Q: The target is endonuclease YncB, of the thermonuclease family, from Aquimonas voraii.

Target sequence: MGFFGREPVALVLLASMALPGCAPAQPSIVGQASVVDGDSLEIRGERIRLFGIDSPEARQTCTRDGRPWRCGQTAGQRLEALIGGRNLRCEPEDVDRYGRVVAVCYEGEIDLNGALVAEGLALAYRDFSRRYVPDEDAARSAGRGVWAPGVQFEPPW

Starting minibinder: RREFSPIRLLLYMRRLARKLSPEISARMEAFRASVGAGADNDEIIRRAREEVGFTDEDIDRVYRDP

Predicted structure:
Amino acid sequence: MGFFGREPVALVLLASMALPGCAPAQPSIVGQASVVDGDSLEIRGERIRLFGIDSPEARQTCTRDGRPWRCGQTAGQRLEALIGGRNLRCEPEDVDRYGRVVAVCYEGEIDLNGALVAEGLALAYRDFSRRYVPDEDAARSAGRGVWAPGVQFEPPW
Amino acid sequence: RREFSPIRLLLYMRRLARKLSPEISARMEAFRASVGAGADNDEIIRRAREEVGFTDEDIDRVYRDP
């Protein structure tokens, strides 16, 4: 009577291929970025437009207290500085009519799109998304960038 | 057929899903969040048929008129 004799159960170590700790996420664009201007960059040949924001154009000049201020150049330089030569992770949202991927870009945990708006170097593009309206409100309240006293800024639209 | 990167394929599928119905759009968002970084276009298409409900004509439309 050993019908279910105690066969040594081979301990099959199940390899956990898909642990919840590495939860699936949408594919993203990862790498070092070349900054084009305050709301455009390129990663490994992919042209990227920053989702939900509008920065001054690269050659755009604002005025501050009646004096020229190169606000477009400032925005692009600040984006470059925020990146600091580190890799970005850009999460795609759409493709625009120019063939660019429209994305939210992160350096570590920092939403770079939001950081530019919070510094007053981009506007929240409300017709597209309200995601960055709180950052714009903060920039406005603190008088940062284009919201600084005495600044005249023509939005790029 | 044009070749899209997996990222672009998913974005064009998302665009189509939004045109089809709110229900398909919701499934497309859940699907996109679940795809993961290694999926190729064949896997994406196969899973989109099953999980989003795209027909063969829908897939053809994504490639023809993204």

All structures and changes in binding here are predictions, not measurements.

The binder's loop residue Gly36 makes a backbone hydrogen bond with target Ala25. Is Gly36 to Leu expected to keep, gain or lose binding?

A: It is likely to lose binding. Leucine rests against target Pro24, but binder positions 33 and 36 both lose their bonds to Ala25. The loop may need glycine's flexibility.

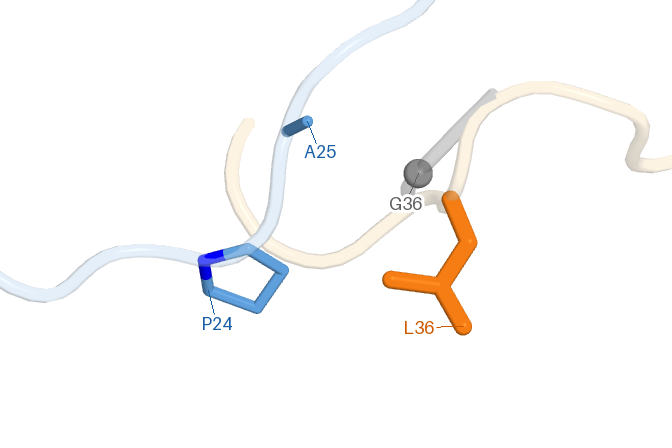
Gly36 to Leu, with the old residue gray, the new one orange, and target Pro24 and Ala25 blue. Dashes in these pictures mark polar contacts in a single prediction; the description keeps to bonds found in a majority of the models.

Q: In the binder's first helix, Arg15 forms a salt bridge with target Asp94 and bonds to the backbone of Val95. Does Arg15 to Gln help, hurt or make no difference?

A: It is predicted to be about neutral, and Arg15 stays. Glutamine hydrogen-bonds to both partners, while binder Arg18 picks up a salt bridge with Asp94, perhaps compensating.

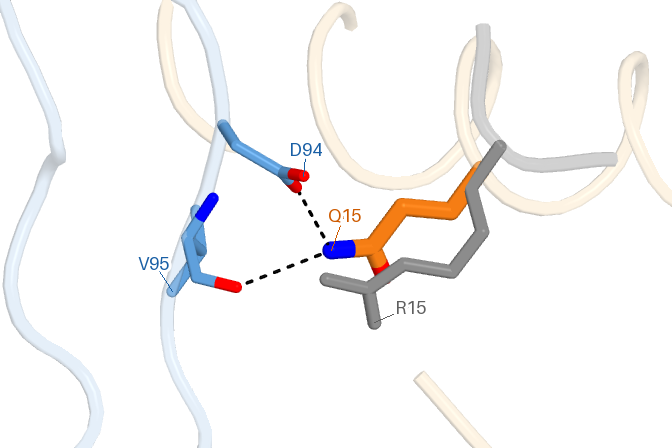
Arg15 to Gln beside target Asp94 and Val95.

Q: Binder Arg8 bonds to target Glu46 and Gly99, Arg32 to target Gln26 and Pro92, and Gly36 to target Ala25. Which way does binding move with Arg8 to Ser, Arg32 to Met and Gly36 to Ala?

A: Downward, in the prediction. The binder shifts and those bonds disappear, though Met32 meets target Pro27. The lost polar contacts may explain it, but no single mutation can be blamed.

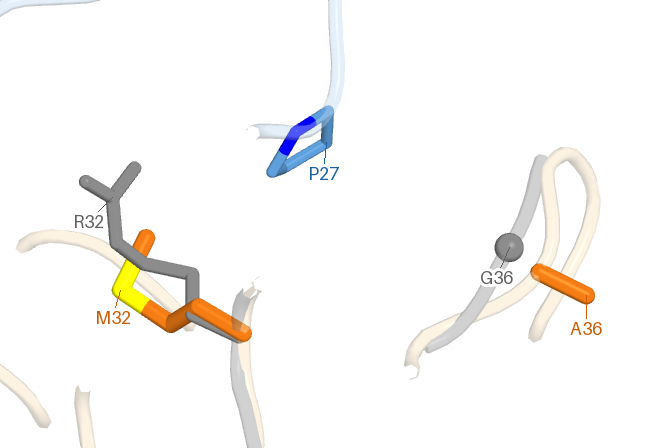
Arg32 to Met and Gly36 to Ala near target Pro27, with the old binder overlaid on the new pose.

Q: Ser34, in the binder's second helix, only grazes target Pro24. Does Ser34 to Trp improve affinity?

A: No, predicted affinity drops sharply, and no reliable bound arrangement emerges. There is probably too little room for so large a ring.

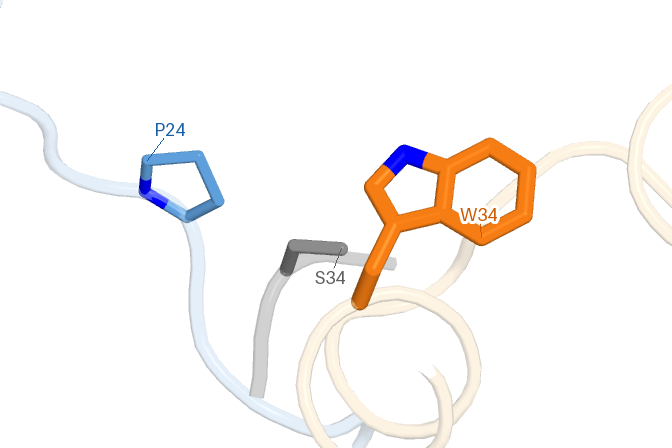
Ser34 to Trp near target Pro24, overlaid on the earlier pose.

Q: Binder Arg2 has no stable contact, Ile7 sits against target Pro27, Ser28, Ile29 and Pro92, and Arg8 pairs with target Glu46. Should Arg2 to Pro, Ile7 to Asp and Arg8 to Lys keep, gain or lose binding?

A: This mutant is likely to lose a great deal, and cannot be placed with confidence. Burying aspartate's charge in a largely nonpolar patch is a plausible cause, though the other mutations may contribute.

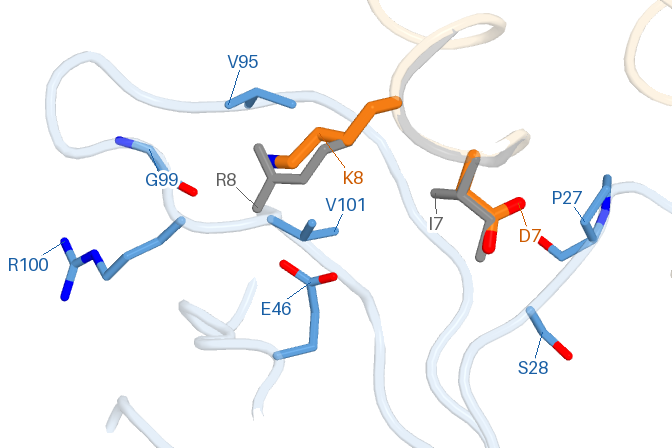
Arg8 to Lys and Ile7 to Asp on the earlier pose, near target Pro27, Ser28, Glu46 and Gly99.

Q: How do Ile7 to Leu, Ser25 to Tyr and Gly36 to Arg rate together? Binder Ile7 occupies that patch, Ser25 has no lasting contact, and Gly36 bonds to target Ala25.

A: They are predicted to hurt. Leu7 trades target Pro27 and Ser28 for Val101, and Tyr25 finds no partner. Both backbone bonds to Ala25 vanish, as with Gly36 to Leu, which makes replacing the glycine a suspect.

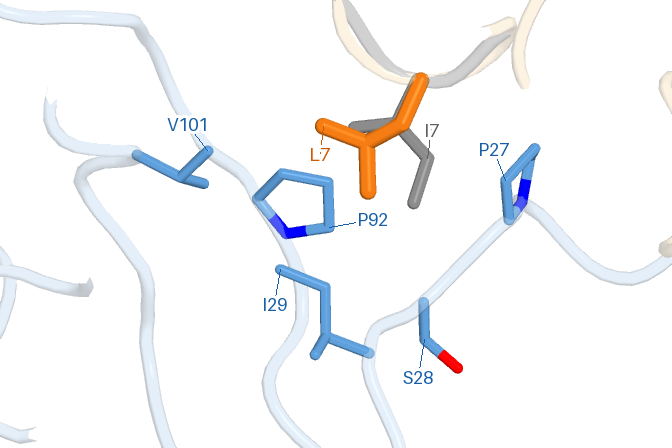
Ile7 to Leu among target Pro27, Ser28, Ile29, Pro92 and Val101, with the old binder overlaid on the new pose.

Q: Binder Arg8 makes a salt bridge with target Glu46 and a hydrogen bond to the Gly99 backbone. Where does binding go with Arg8 to Asn alone?

A: Steeply downward, by the prediction, with no trustworthy pose. Asparagine may be too short to reach either partner.

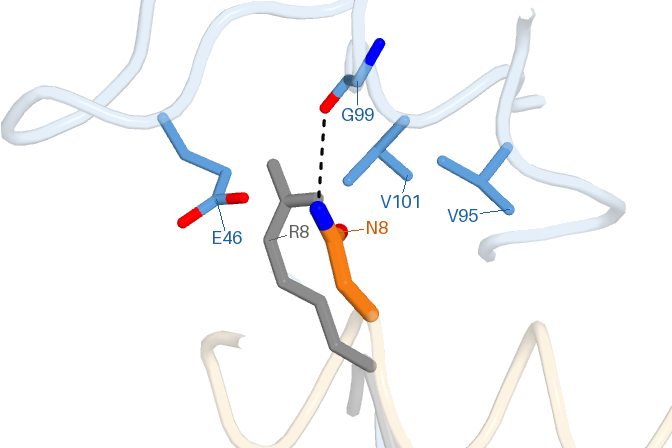
Arg8 to Asn with target Glu46, Val95, Gly99 and Val101.

Q: In the binder's second helix, Arg32 lies along target Gln26, bonding to it and to the Pro92 backbone. Does Arg32 to Gln raise affinity?

A: No, computed affinity falls. Glutamine only brushes target Ala25, Gln26 and Pro27, and binder Ala33 loses its bond to Ala25. A larger side chain seems to help hold this target loop.

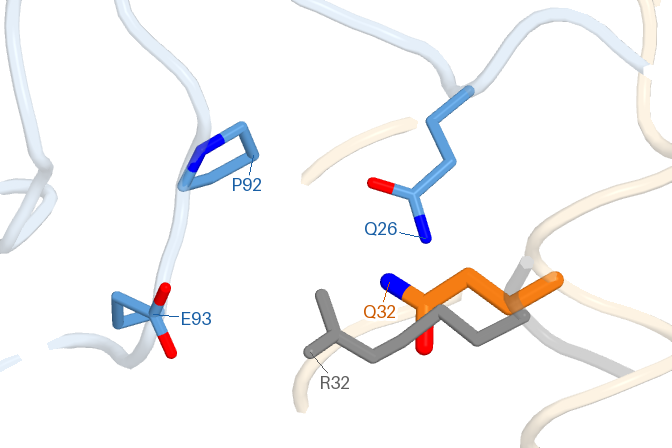
Arg32 to Gln with target Gln26, Pro92 and Glu93.

Q: Binder Ala33 bonds to target Ala25, backbone to backbone. Is Ala33 to Leu expected to keep, gain or lose binding?

A: It is expected to lose binding. The bond survives, so the contacts do not explain the decline.

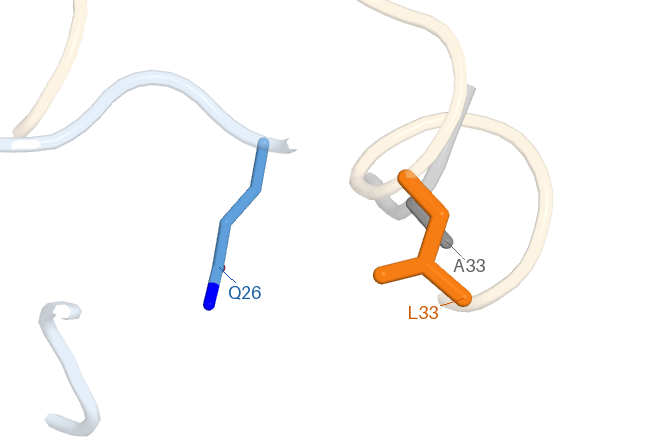
Ala33 to Leu beside target Gln26.

Q: Ile7, in the binder's first helix, touches target Pro27, Ser28, Ile29 and Pro92. Is Ile7 to Val helpful, harmful or neutral?

A: Helpful, in the prediction, and this becomes the best design so far. Valine keeps all four partners. A backbone bond to target Ala25 passes from binder Ala33 to Ala37, and binder Arg14 loses its salt bridge with target Glu93. The smaller branched side chain may simply fit more comfortably.

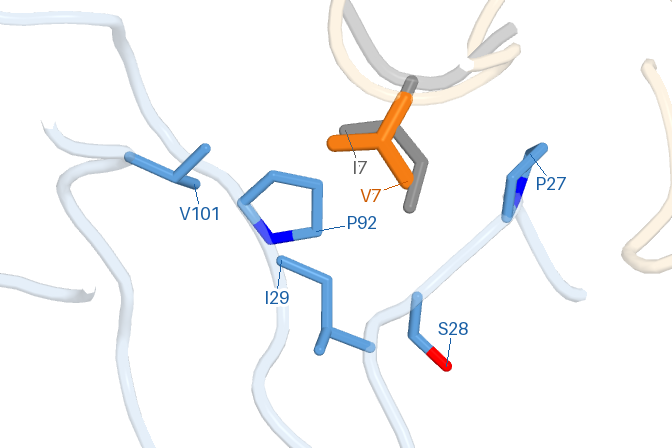
Ile7 to Val among target Pro27, Ser28, Ile29, Pro92 and Val101.

Q: With Val7 in place, binder Arg8 bonds to target Glu46 and Gly99 and leans on Val101. Which direction does binding take with Arg8 to Gln?

A: Predicted binding moves upward, so Gln8 joins Val7 in the best design so far. Glutamine keeps the Gly99 backbone bond, and binder Ser5 now bonds to Glu46. Binder Val7 and Leu11 gain contact with Val101 while giving up some other packing. The salt bridge appears dispensable, and glutamine may have the reach that asparagine lacks, although that mutant still carries Ile7.

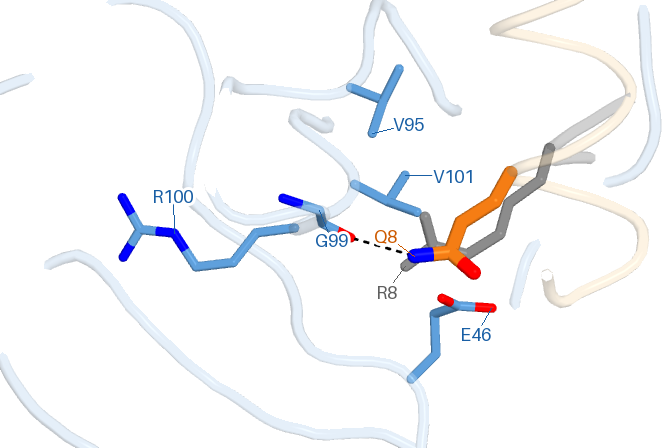
Arg8 to Gln with target Glu46, Val95, Gly99, Arg100 and Val101.

Q: Binder Ser5 bonds to target Glu46, Leu11 nestles among target Pro92, Asp94, Val95 and Val101, and Arg14 bonds to the target's Glu93 backbone. Do Ser5 to Asn, Leu11 to Phe and Arg14 to Gln improve affinity?

A: No, modelled affinity falls a long way. Asn5 touches Glu46 without the hydrogen bond, Gln14 has no stable partner, and Phe11 leaves Val101 while reaching target Gln26 and Glu93. The lost bonds and the bulkier ring could each matter.

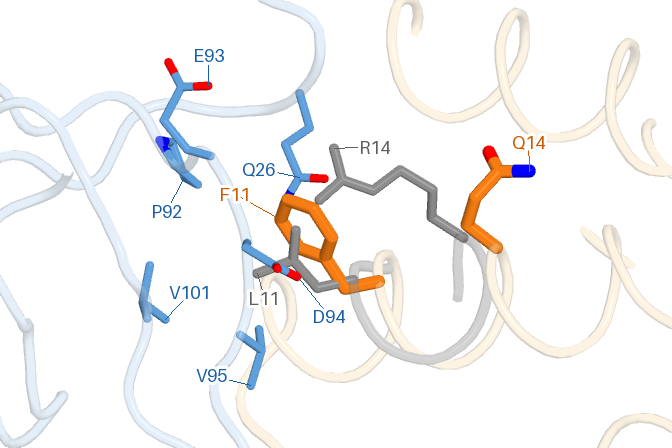
Leu11 to Phe and Arg14 to Gln with target Gln26, Pro92 through Val95, and Val101.

Q: Tyr12, in the binder's first helix, rests on target Val95. Should Tyr12 to His keep, gain or lose binding?

A: It is likely to lose heavily. Histidine still touches Val95, so the contacts offer no clear reason. A smaller, more polar ring may cover valine less well.

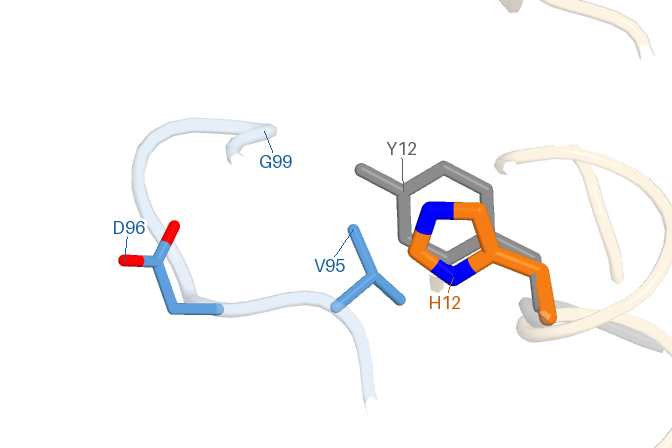
Tyr12 to His near target Val95, Asp96 and Gly99.

Q: Binder Arg15 still holds target Asp94 and the Val95 backbone. How does Arg15 to Gln rate now, alongside Val7 and Gln8?

A: Here it is predicted to hurt. Glutamine again hydrogen-bonds to both, but binder Arg18 gains no replacement salt bridge. That may be why the same mutation is neutral in the starting design and costly in this one.

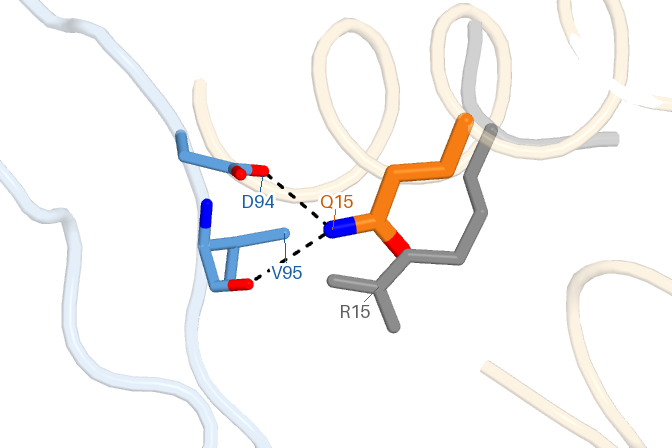
Arg15 to Gln with target Asp94 and Val95.

Q: Binder Leu11, Tyr12 and Arg15 together grip the target strand from Pro92 to Val95. Which way does binding move with Leu11 to Arg, Tyr12 to Val and Arg15 to Ser?

A: Far downward, in the prediction, leaving no dependable pose. The combination probably puts charge into a nonpolar site while removing packing and a salt bridge, but the effects cannot be separated.

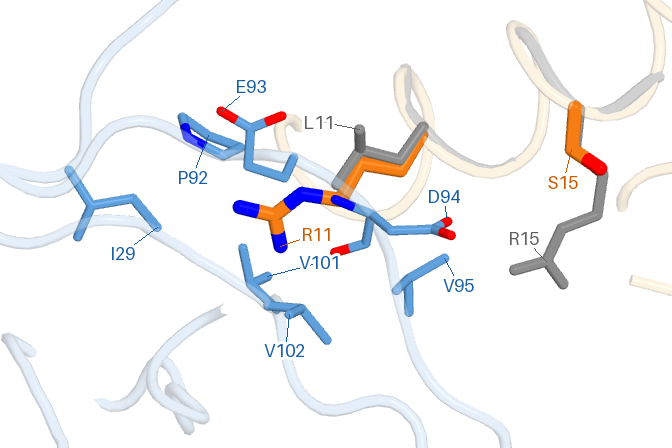
Leu11 to Arg and Arg15 to Ser on the earlier pose, near target Ile29, Pro92 through Val95, and Val101.

Q: Binder Arg32 bonds to and lies against target Gln26, Val35 touches target Pro27, and loop residue Gly38 has no regular partner. Do Arg32 to Tyr, Val35 to Ala and Gly38 to Ser improve affinity?

A: Yes, predicted affinity improves, and all three enter the best design so far. Tyr32 lies against Gln26 and Pro27, Ala35 only skims the target, and Ser38 makes no stable contact. Backbone bonds form from binder Ala33 to target Gln26 and from binder Gly36 to target Ala25. A broad ring with a smaller neighbour may let the backbones approach, though no mutation can be credited alone.

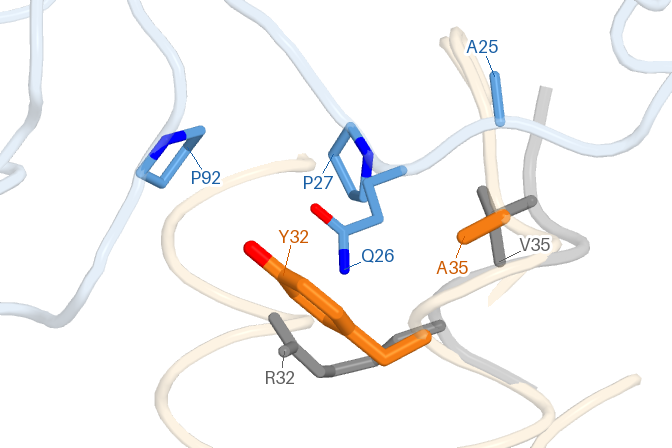
Arg32 to Tyr and Val35 to Ala near target Ala25, Gln26, Pro27 and Pro92, with the old binder overlaid on the new pose.

Q: Glu43, in the binder's third helix, has no persistent contact with the target. Is Glu43 to Asp expected to keep, gain or lose binding?

A: It is likely to keep about the same binding, and Glu43 stays. Aspartate also lacks a partner and carries the same charge, which presumably explains the small effect.

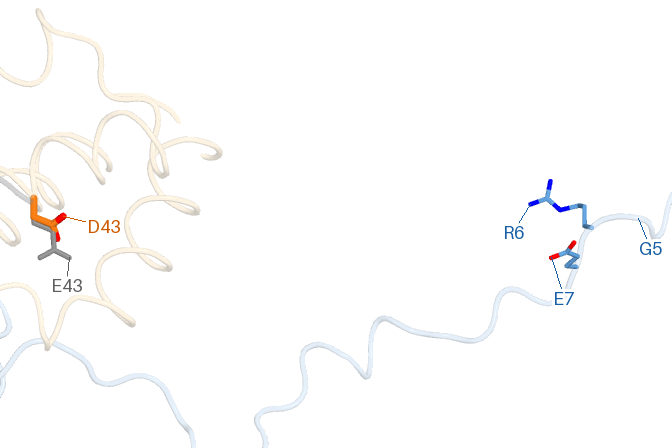
Glu43 to Asp with target Gly5, Arg6 and Glu7.

Q: The binder's loop residue Ser5 hydrogen-bonds to target Glu46. Does Ser5 to Lys help, hurt or change nothing?

A: It is predicted to hurt. Lysine lies against target Gly45 and Glu46, but loses the hydrogen bond and forms no salt bridge. A well-placed hydroxyl seems worth more here than an opposite charge nearby.

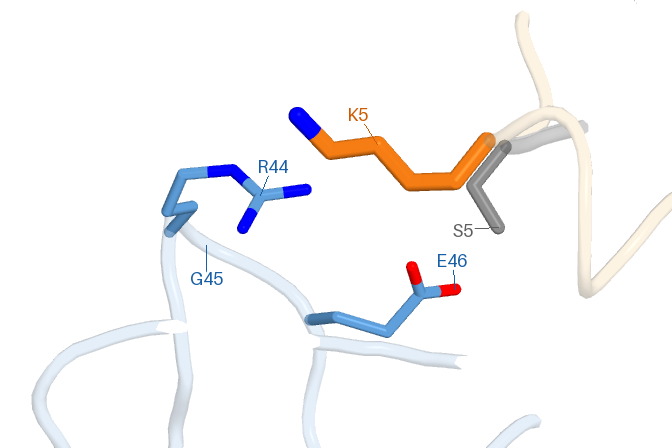
Ser5 to Lys beside target Arg44, Gly45 and Glu46.

Q: Binder Leu11 sits among target Pro92, Asp94, Val95 and Val101. Where does binding go with Leu11 to Pro?

A: Sharply downward, as modelled, with no convincing complex. Proline lacks the backbone hydrogen that a helix uses for bonding, so it probably distorts the first helix as well as removing leucine's packing.

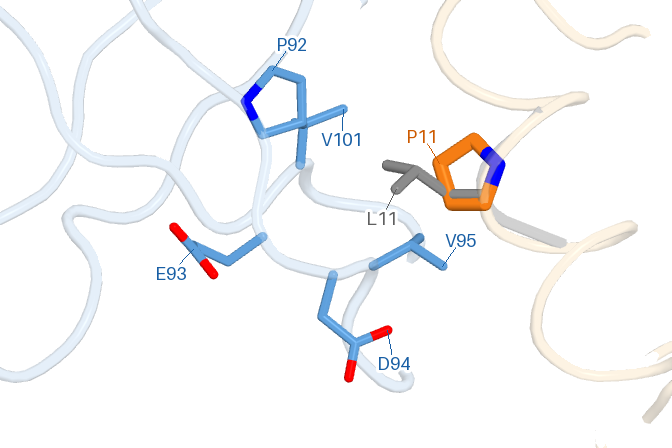
Leu11 to Pro on the earlier pose, near target Pro92 through Val95 and Val101.

Q: Which design is best overall?

A: The one carrying Ile7 to Val, Arg8 to Gln, Arg32 to Tyr, Val35 to Ala and Gly38 to Ser. It is predicted to bind far better than the starting design, with a confidently modelled interface.

Final sequence: RREFSPVQLLLYMRRLARKLSPEISARMEAFYASAGASADNDEIIRRAREEVGFTDEDIDRVYRDP

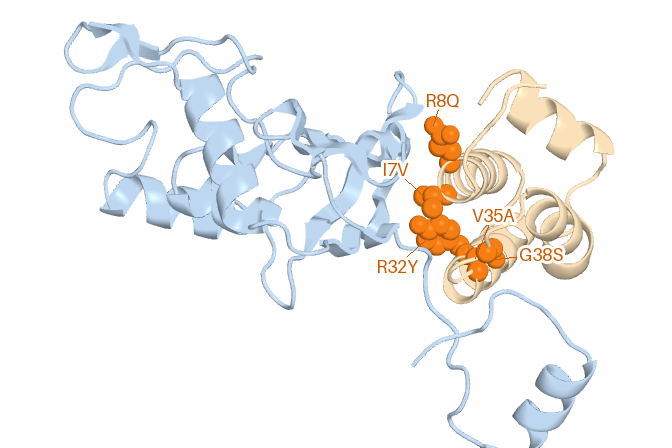
The whole final complex, with the target pale blue, the binder pale orange and the side chains that differ from the start as orange spheres.

Q: What does this target want from a binder?

A: The predictions favor a first helix that covers the target's nonpolar strand residues. That means a compact Val7 against target Ile29, Pro92 and Val101, Leu11 against target Pro92, Val95 and Val101, and Tyr12 over target Val95. Around this core they favor polar groups with suitable reach: Ser5 for target Glu46, Gln8 for the target's Gly99 backbone, and Arg15 for target Asp94. Binder Arg14 also bonds to the target's Glu93 backbone and Leu10 touches target Pro27, though neither is tested alone.

Along the target loop from Pro24 to Pro27, they favor close backbone pairing, with binder Tyr32 and Ala35 as part of a set, small residues at 33 and 34, and glycine at 36.

They argue against bulk at binder positions 33, 34 and 36, lysine at 5, asparagine at 8, proline at 11, histidine at 12 and glutamine at 32. Charge at 7 or 11 also looks unfavorable, although that evidence comes only from combined mutations.